# Designing a minibinder for an allene oxide cyclase barrel-like protein

The target is an allene oxide cyclase barrel-like domain-containing protein from Actinomycetes.

Target sequence: MHTLLTAILLTVTAWVPAPSTPWDVPAGARCDFPVHAEPVVDEVKTRVLARYPDGSTKREAYVGDLVLAVTNTGTGETLDADLSGSALVEYQPGGTLTTNSTWYLIGPALFGFREGGGNRPRGIWVFDGVYTVAFGPDGYKTVTVHHGSERNLCTELA

Starting binder sequence: MDEEAKEVLIKMIRMALEDSKELEKELKENYSLEEHISLVKTAIEIGPDDGVTVEDAMEYLKKLK

Computed backbone of the complex, before any changes:
């Protein structure tokens, strides 16, 4: 009885927290130096907006305040990055956040590029304005900035 | 540039509320870039399950003026 009701409720979800996990990358992976990032403000939440008939996510939203402290751990130099942009993510069937998906964004967000990982040089890039990030089947990211700006935090923390 | 950005914001509004093209012309003709950004934020908060259409969101924005 309650199983059928649960299946009906999976189409659109309430807002739920979607906090960022701290991360590290070694020298060479993004910048010429090692980098640590961790949230100092994180009120990010997510909601499923649409599903495919098999129940997999077709579309979801991300909103809320995010500030990461980003540190060059080789020198200790740190900056706070405002990443409080909003996103709508649309998946191809079987896609993930970083494969076979497209992010539609307003406001600031951060995307890391390994060498050859997308249409930007290796770096830790912050985009702001109106832009899209398309992930291919192997995770190659194509960024198109329709309005706004971009900056590489590797340059700022060097 | 502004026109390309507006088309993306219109798509985001449709993605957030309903996947309909019937209001696309009105969105393109009647609102500034800043109004589209505000409408996207409103549409994301409202979502499709509340029975709210793009027209309802635009009516709300008109009342703010």
């Amino acid at each position: 009885m309650h199983t059928l009701l649960t299946a009906i409720l999976l189409t659109v979800t309430a807002w739920v927290p979607a906090p960022s996990t701290p991360w590290d990358v070694p020298a060479g992976a993004r910048c010429d130096f090692p980098v640590h990032a961790e949230p100092v403000v994180d009120e990010v939440k997510t909601r499923v907006l649409a599903r495919y008939p098999d129940g997999s996510t077709k579309r979801e939203a991300y909103v809320g305040d995010l500030v990461l402290a980003v540190t060059n751990t080789g020198t200790g130099e740190t900056l706070d990055a405002d990443l409080s942009g909003s996103a709508l993510v649309e998946y191809q069937p079987g896609g993930t956040l970083t494969t076979n998906s497209t992010w539609y964004l307003i406001g600031p967000a951060l995307f890391g590029f390994r060498e050859g990982g997308g249409n930007r040089p290796r770096g830790i890039w912050v985009f702001d304005g109106v832009y899209t990030v398309a992930f291919g089947p192997d995770g190659y990211k194509t960024v198109t900035v329709h309005h706004g700006s971009e900056r590489n935090l590797c340059t700022e923390l060097a | 540039m502004d026109e390309e950005a507006k088309e993306v914001l219109i798509k985001m509004i449709r993605m957030a509320l309903e996947d309909s093209k019937e209001l696309e012309k009105e969105l393109k003709e009647n609102y500034s870039l800043e109004e589209h950004i505000s409408l996207v934020k409103t549409a994301i908060e409202i979502g499709p399950d509340d029975g709210v259409t793009v027209e309802d969101a635009m009516e709300y924005l008109k009342k703010l003026k």

Every structure and outcome here is computed, and none has been measured experimentally.

## Design 1

Q: Binder Val8, in helix 1, rests against target Val130 and His146. How does Val8Met compare with the starting design?

A: It falls behind in predicted binding. No reliable pose emerges, but the longer side chain may be too much for a snug site.

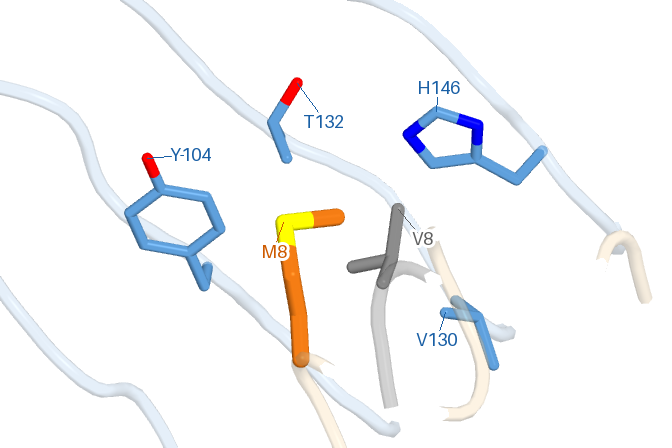
Val8Met near target Val130 and His146, with the old side chain gray, the new one orange and target residues blue. The close-ups each come from a single predicted structure, whose polar contacts are dashed; some don't hold up in repeat predictions, and the text doesn't count them.

## Design 2

Q: Binder Glu45, in helix 3, grazes target Trp15, Lys45, Arg47 and Val63. Does Glu45Met retain, exceed or fall short of the starting design's binding?

A: It roughly retains predicted binding. Methionine lies against Trp15 and makes a backbone hydrogen bond with Arg47, without evident benefit, so it is not kept.

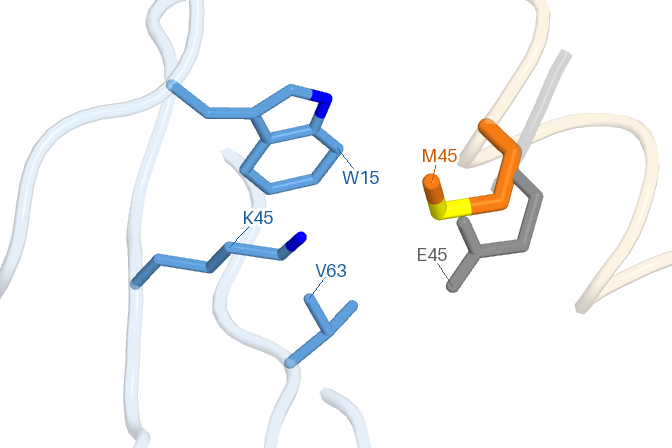
Glu45Met near target Trp15, Lys45 and Val63.

## Design 3

Q: Binder Met15, in helix 1, contacts target Arg59, Leu88, Glu90 and Tyr104. Should Met15Glu go into affinity maturation?

A: No, it is predicted to undermine binding. The pose is uncertain, but a negative charge probably sits poorly beside Leu88 and Glu90.

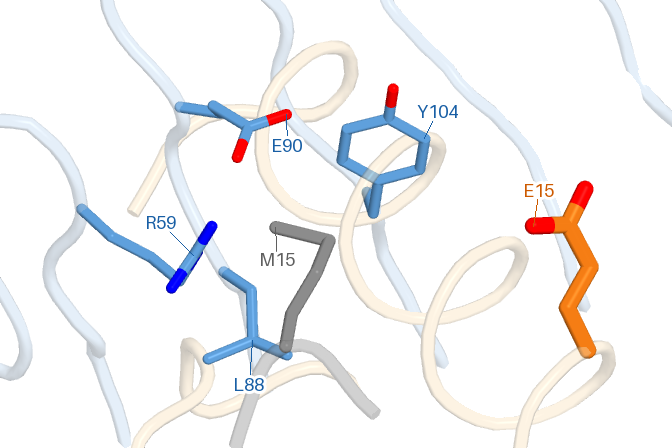
Met15Glu overlaid on the earlier pose, with target Arg59, Leu88, Glu90 and Tyr104.

## Design 4

Q: Binder Asp19 lies in a loop, with no consistent target contact. Does Asp19Gln affect binding?

A: It seems to: predicted binding weakens, and the binder cannot be placed reliably. The contacts do not explain why.

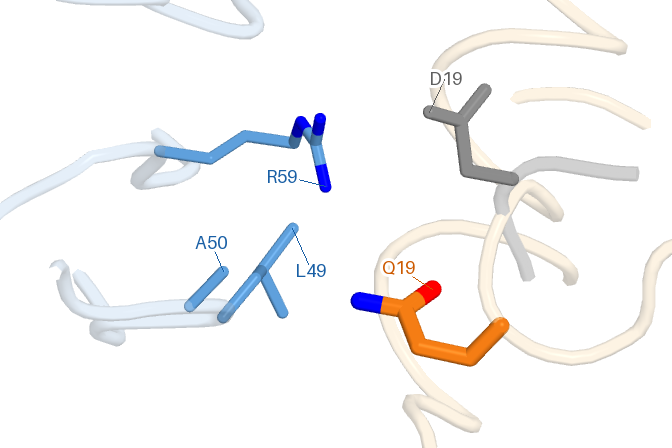
Asp19Gln overlaid on the earlier pose, with target Leu49, Ala50 and Arg59.

## Design 5

Q: Binder Ala5 (helix 1) touches target Val130 and His146, Met15 covers the patch around target Leu88, and Lys41 (helix 3) meets target Ile106. True or false: combining Ala5Tyr, Met15Phe and Lys41Arg would outperform the starting design.

A: False, it is predicted to underperform, with no dependable pose. The new rings may crowd the interface, though no single mutation can be blamed.

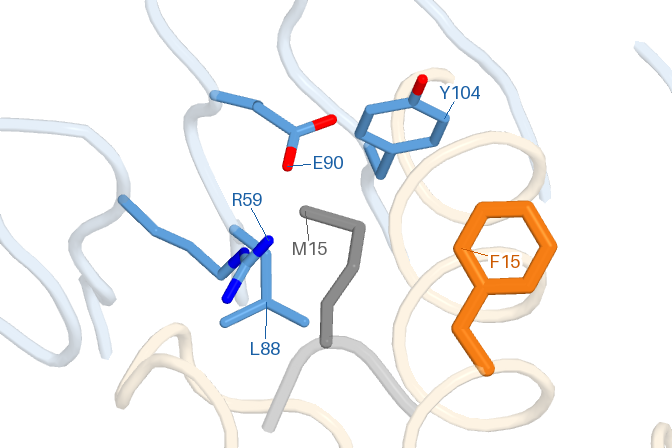
Met15Phe overlaid on the earlier pose, with target Arg59, Leu88, Glu90 and Tyr104.

## Design 6

Q: Binder Lys41 leans on target Ile106. Does Lys41Met make a better binder?

A: No, a worse one is predicted. Methionine might seem a natural partner for isoleucine, and without a trustworthy pose the loss stays unexplained.

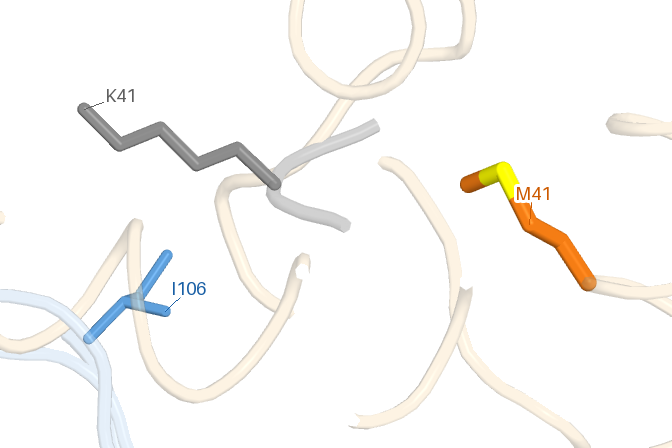
Lys41Met overlaid on the earlier pose, with target Ile106.

## Design 7

Q: Binder Ala16, in helix 1, only just reaches target Leu49 and Leu88. How does Ala16Val stack up against the starting design?

A: It is far ahead in predicted binding and becomes the best design so far. Valine settles against Leu88, and its extra methyl groups plausibly fill a small hydrophobic gap.

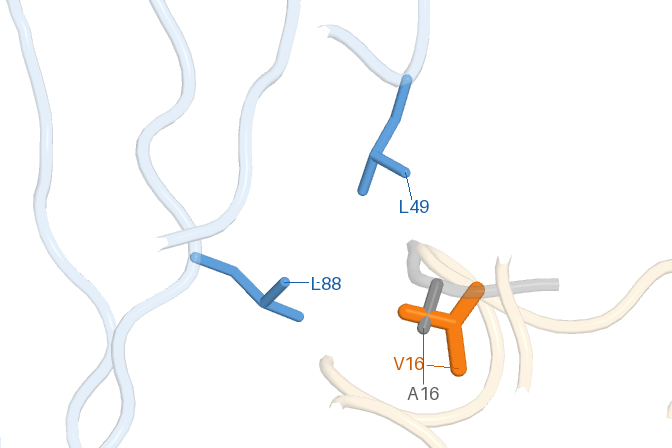
Ala16Val near target Leu49 and Leu88.

## Design 8

Q: Binder Glu18 (loop) and Ala43 (helix 3) lack lasting target contacts, while Glu45 brushes target Trp15, Val63 and Ser86. With Glu18Gly, Ala43Leu and Glu45Ile, does binding match, exceed or fall short of the best design so far?

A: Predicted binding exceeds it, and all three mutations carry forward. Gly18 and Leu43 do not engage the target, Ile45 skims target Trp15, Arg47 and Val63, and binder Val16 loses its packing against Leu88. These contacts neither explain the gain nor single out a mutation.

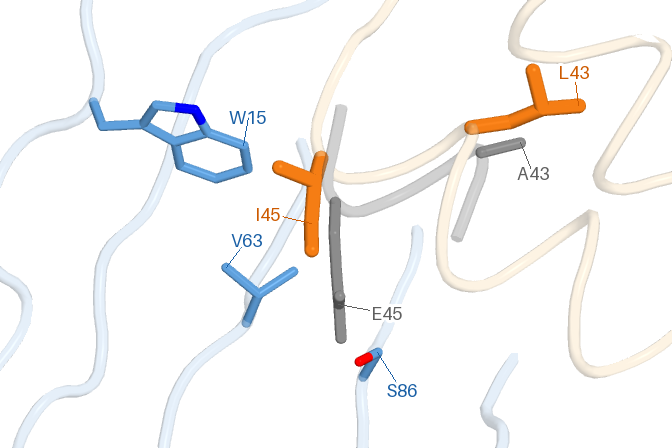
Glu45Ile and Ala43Leu, with target Trp15, Val63 and Ser86.

## Design 9

Q: Binder Met15 covers the target's Leu88 patch, Lys41 meets target Ile106, and Ile45 skims target Trp15, Arg47 and Val63. Should Met15Gln, Lys41Trp and Ile45His advance together?

A: No, they are expected to undermine binding. Gln15 keeps methionine's neighbors and adds hydrogen bonds with target Arg59 and Glu90. Trp41 meets Ile106 and His45 meets Val63, but binder Val40 loses Ile106. The new bonds may not repay lost hydrophobic packing, though the three effects cannot be separated.

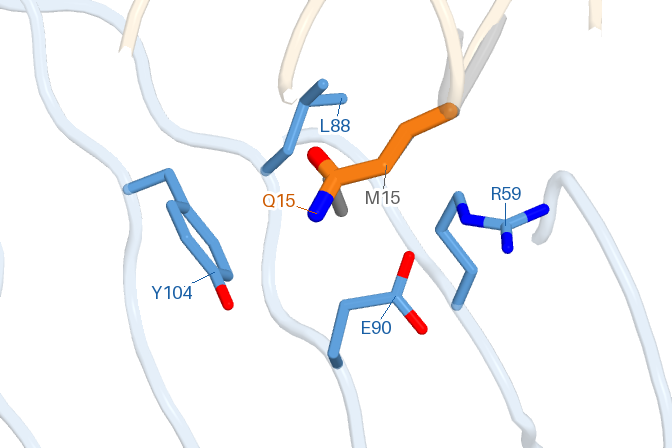
Met15Gln near target Arg59, Leu88, Glu90 and Tyr104.

## Design 10

Q: Binder Met12, in helix 1, nestles among target Leu88, Tyr104 and Ile106. Does Met12Leu affect binding?

A: It seems to: predicted binding weakens sharply. Leucine touches the same residues, but binder Val8 loses target Val130. A branched side chain probably fits this site less well than flexible methionine.

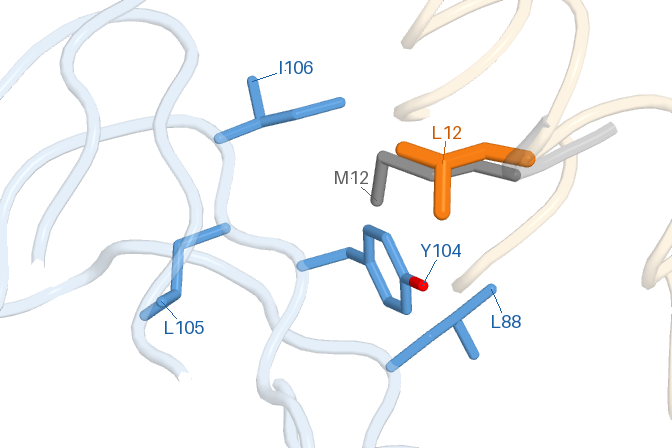
Met12Leu near target Leu88, Tyr104, Leu105 and Ile106.

## Design 11

Q: Binder Ile44, in helix 3, contacts target Val63 and Leu88. True or false: Ile44Val would outperform the best design so far.

A: False, a tie is predicted, and Ile44 stays. The shorter valine loses steady contact while binder Val16 regains Leu88, which may compensate.

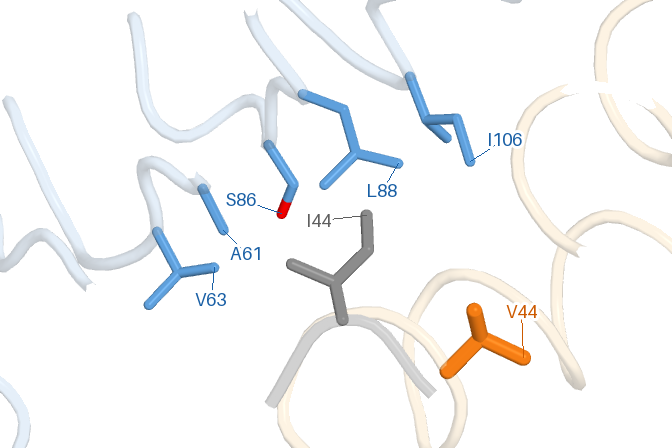
Ile44Val near target Val63, Ser86 and Leu88.

## Design 12

Q: Binder Met12 sits against target Leu88, Tyr104 and Ile106. Does Met12Phe make a better binder?

A: No, a far worse one is predicted. Phenylalanine keeps those partners and adds target Leu105, but binder Ala5 loses target Val130. As with leucine, shape appears to matter beyond hydrophobicity.

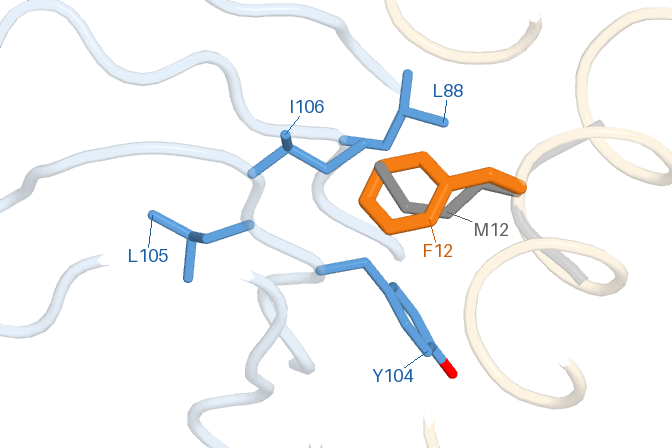
Met12Phe near target Leu88, Tyr104, Leu105 and Ile106.

## Design 13

Q: Binder Val8 touches target Val130 and His146. How does Val8Trp compare with the best design so far?

A: It is far behind in predicted binding. Tryptophan reaches target Tyr104 and Thr132 and hydrogen-bonds to His146, but both it and binder Ala5 lose Val130, and binder Lys11 loses Tyr104. Together with Val8Met, this suggests little room for bulk.

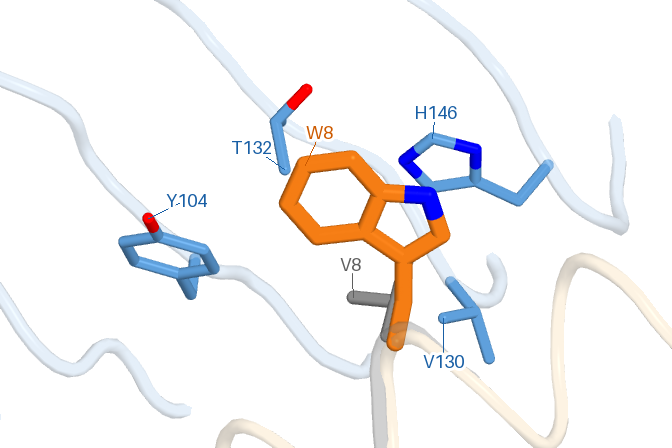
Val8Trp near target Tyr104, Val130, Thr132 and His146.

## Design 14

Q: Binder Ile45 lightly touches target Trp15, Arg47 and Val63. Does Ile45Lys match, exceed or fall short of the best design so far?

A: Its predicted binding exceeds it, so the mutation is kept. Lysine lies against Val63, while binder Val16 gains target Leu88 and binder Ile44 gains target Ser86. Its hydrocarbon stem may pack while its charged tip stays solvated. Length alone seems insufficient, since methionine brings no gain in the starting design.

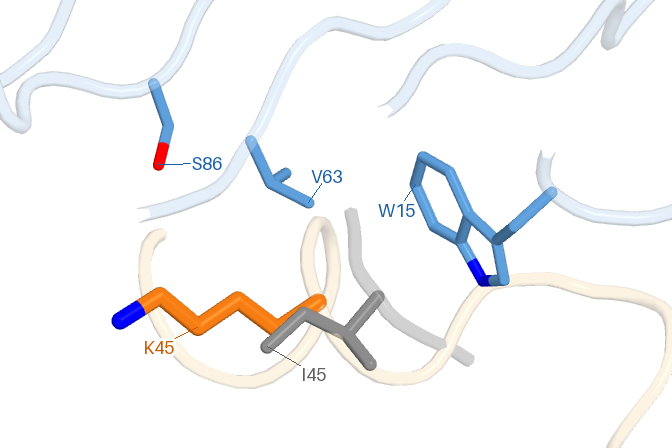
Ile45Lys near target Trp15, Val63 and Ser86.

## Design 15

Q: Binder Leu33, in helix 3, rests on target His147. Should Leu33Ala go into affinity maturation?

A: No, it is predicted to weaken binding. Alanine makes no lasting contact, and binder Lys45 loses target Val63, although binder Glu4 gains a hydrogen bond to target His146. Leucine probably helps seat helix 3.

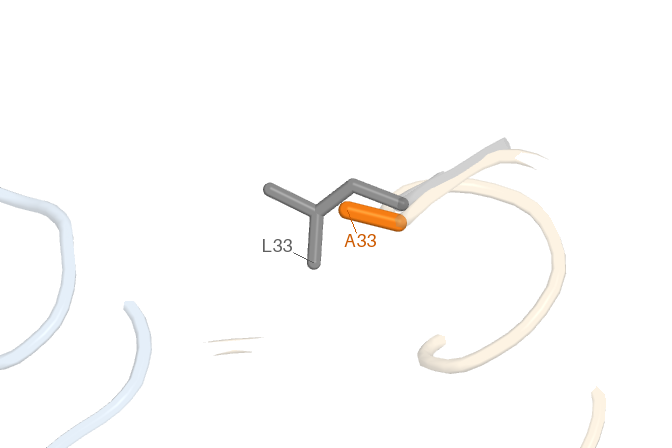
Leu33Ala, with the earlier binder overlaid on the new pose and no target residue near enough to draw.

## Design 16

Q: Binder Val16 contacts target Leu88. In helix 3, Thr42 has no regular target partner and Ile46 grazes target Trp15 and Arg47. Do Val16Ala, Thr42Phe and Ile46Glu together affect binding?

A: They don't appear to in the prediction, and none is kept. Ala16 only brushes Leu88, and neither Phe42 nor Glu46 engages the target. Given valine's earlier benefit, the accompanying mutations may compensate, or it may matter less in this background.

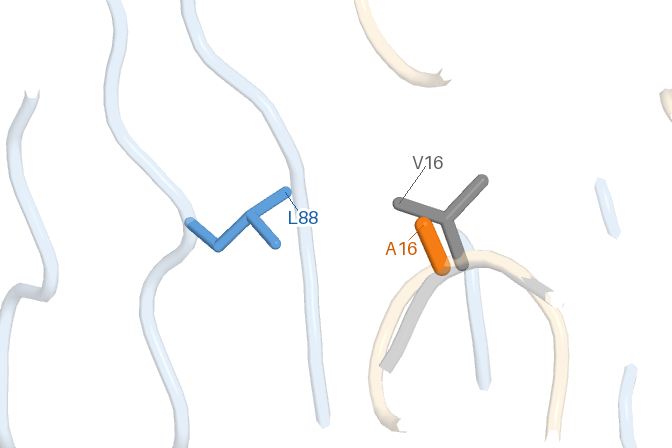
Val16Ala near target Leu88.

## Design 17

Q: Binder Leu9, in helix 1, contacts target Ile106 and Val130. True or false: Leu9Phe would outperform the best design so far.

A: False, it is predicted to underperform by a wide margin. Phenylalanine keeps both partners, but binder Ala5 loses Val130 and binder Lys45 loses target Val63. The ring may wedge the surfaces apart.

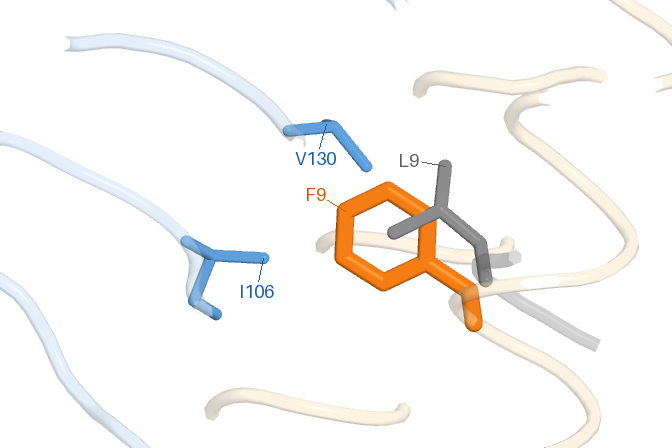
Leu9Phe near target Ile106 and Val130.

## Design 18

Q: Binder Pro48, in a loop, touches target Leu49. Does Pro48Leu make a better binder?

A: No, predicted binding is about the same, and proline stays. Leucine keeps Leu49 and adds target Trp15 and a backbone hydrogen bond with target Arg47. Contacts elsewhere are both gained and lost, perhaps cancelling any benefit.

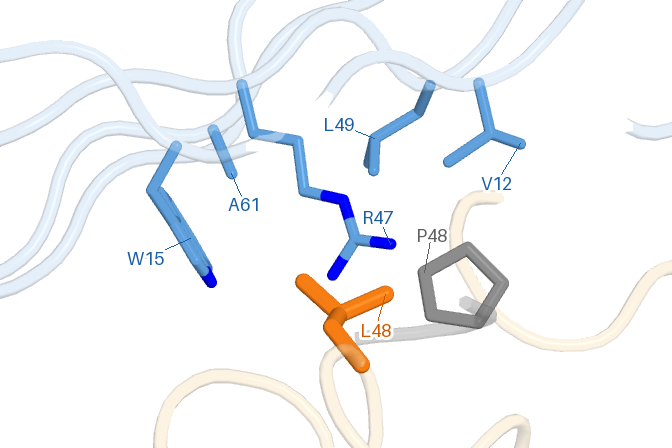
Pro48Leu near target Trp15, Arg47 and Leu49.

## Design 19

Q: Binder Glu34, in helix 3, makes no persistent target contact. How does Glu34Val stack up against the best design so far?

A: It is roughly level in predicted binding and is not kept. Valine does not engage the target either, which likely explains the tie.

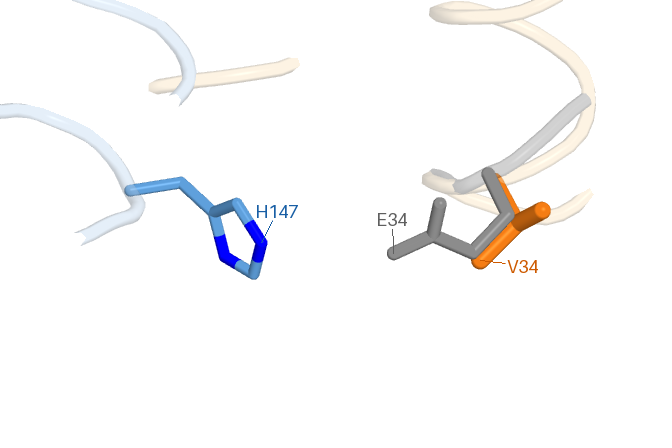
Glu34Val with target His147.

## What the predictions favor

Design 14 is the best overall. It carries Ala16Val, Glu18Gly, Ala43Leu and Glu45Lys, and is predicted to bind far better than the start, with a confidently modelled interface.

Final binder sequence: MDEEAKEVLIKMIRMVLGDSKELEKELKENYSLEEHISLVKTLIKIGPDDGVTVEDAMEYLKKLK

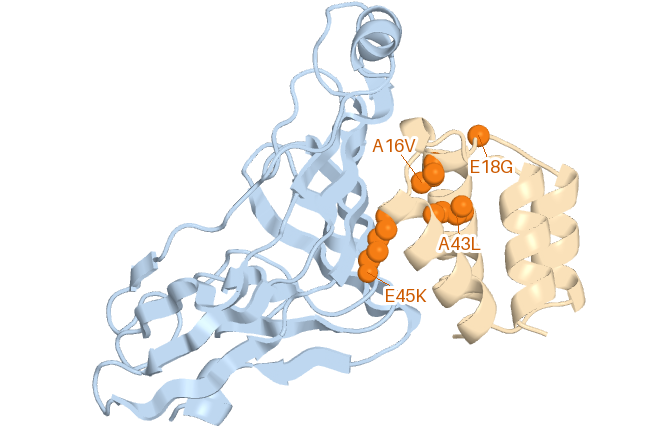
The final complex, with the target pale blue, the binder pale orange and side chains that differ from the start as orange spheres.

The predictions favor closely fitted, mostly hydrophobic side chains laid across the target's strands. On binder helix 1, that means compact Ala5 and Val8 against target Val130 and His146, Leu9 against target Ile106 and Val130, and flexible Met12 and Met15 around target Leu88 and Tyr104. Binder Val16 also meets Leu88, though its benefit may depend on context.

On helix 3, the predictions favor leucine at 33 against target His147, and lysines at 41 and 45 against target Ile106 and Val63, respectively. Binder Ile37, Val40 and Ile44 complete the packing, with valine tolerated at 44. Modelled salt bridges join binder Lys11 to target Glu90 and binder Asp49 to target Arg47, though neither is tested by mutation.

The predictions argue against extra bulk at binder positions 8 and 9, leucine or phenylalanine at 12, negative charge at 15, glutamine at 19, alanine at 33 and methionine at 41. Added contacts alone are a poor guide: a side chain seems to need to fit without unseating its neighbors.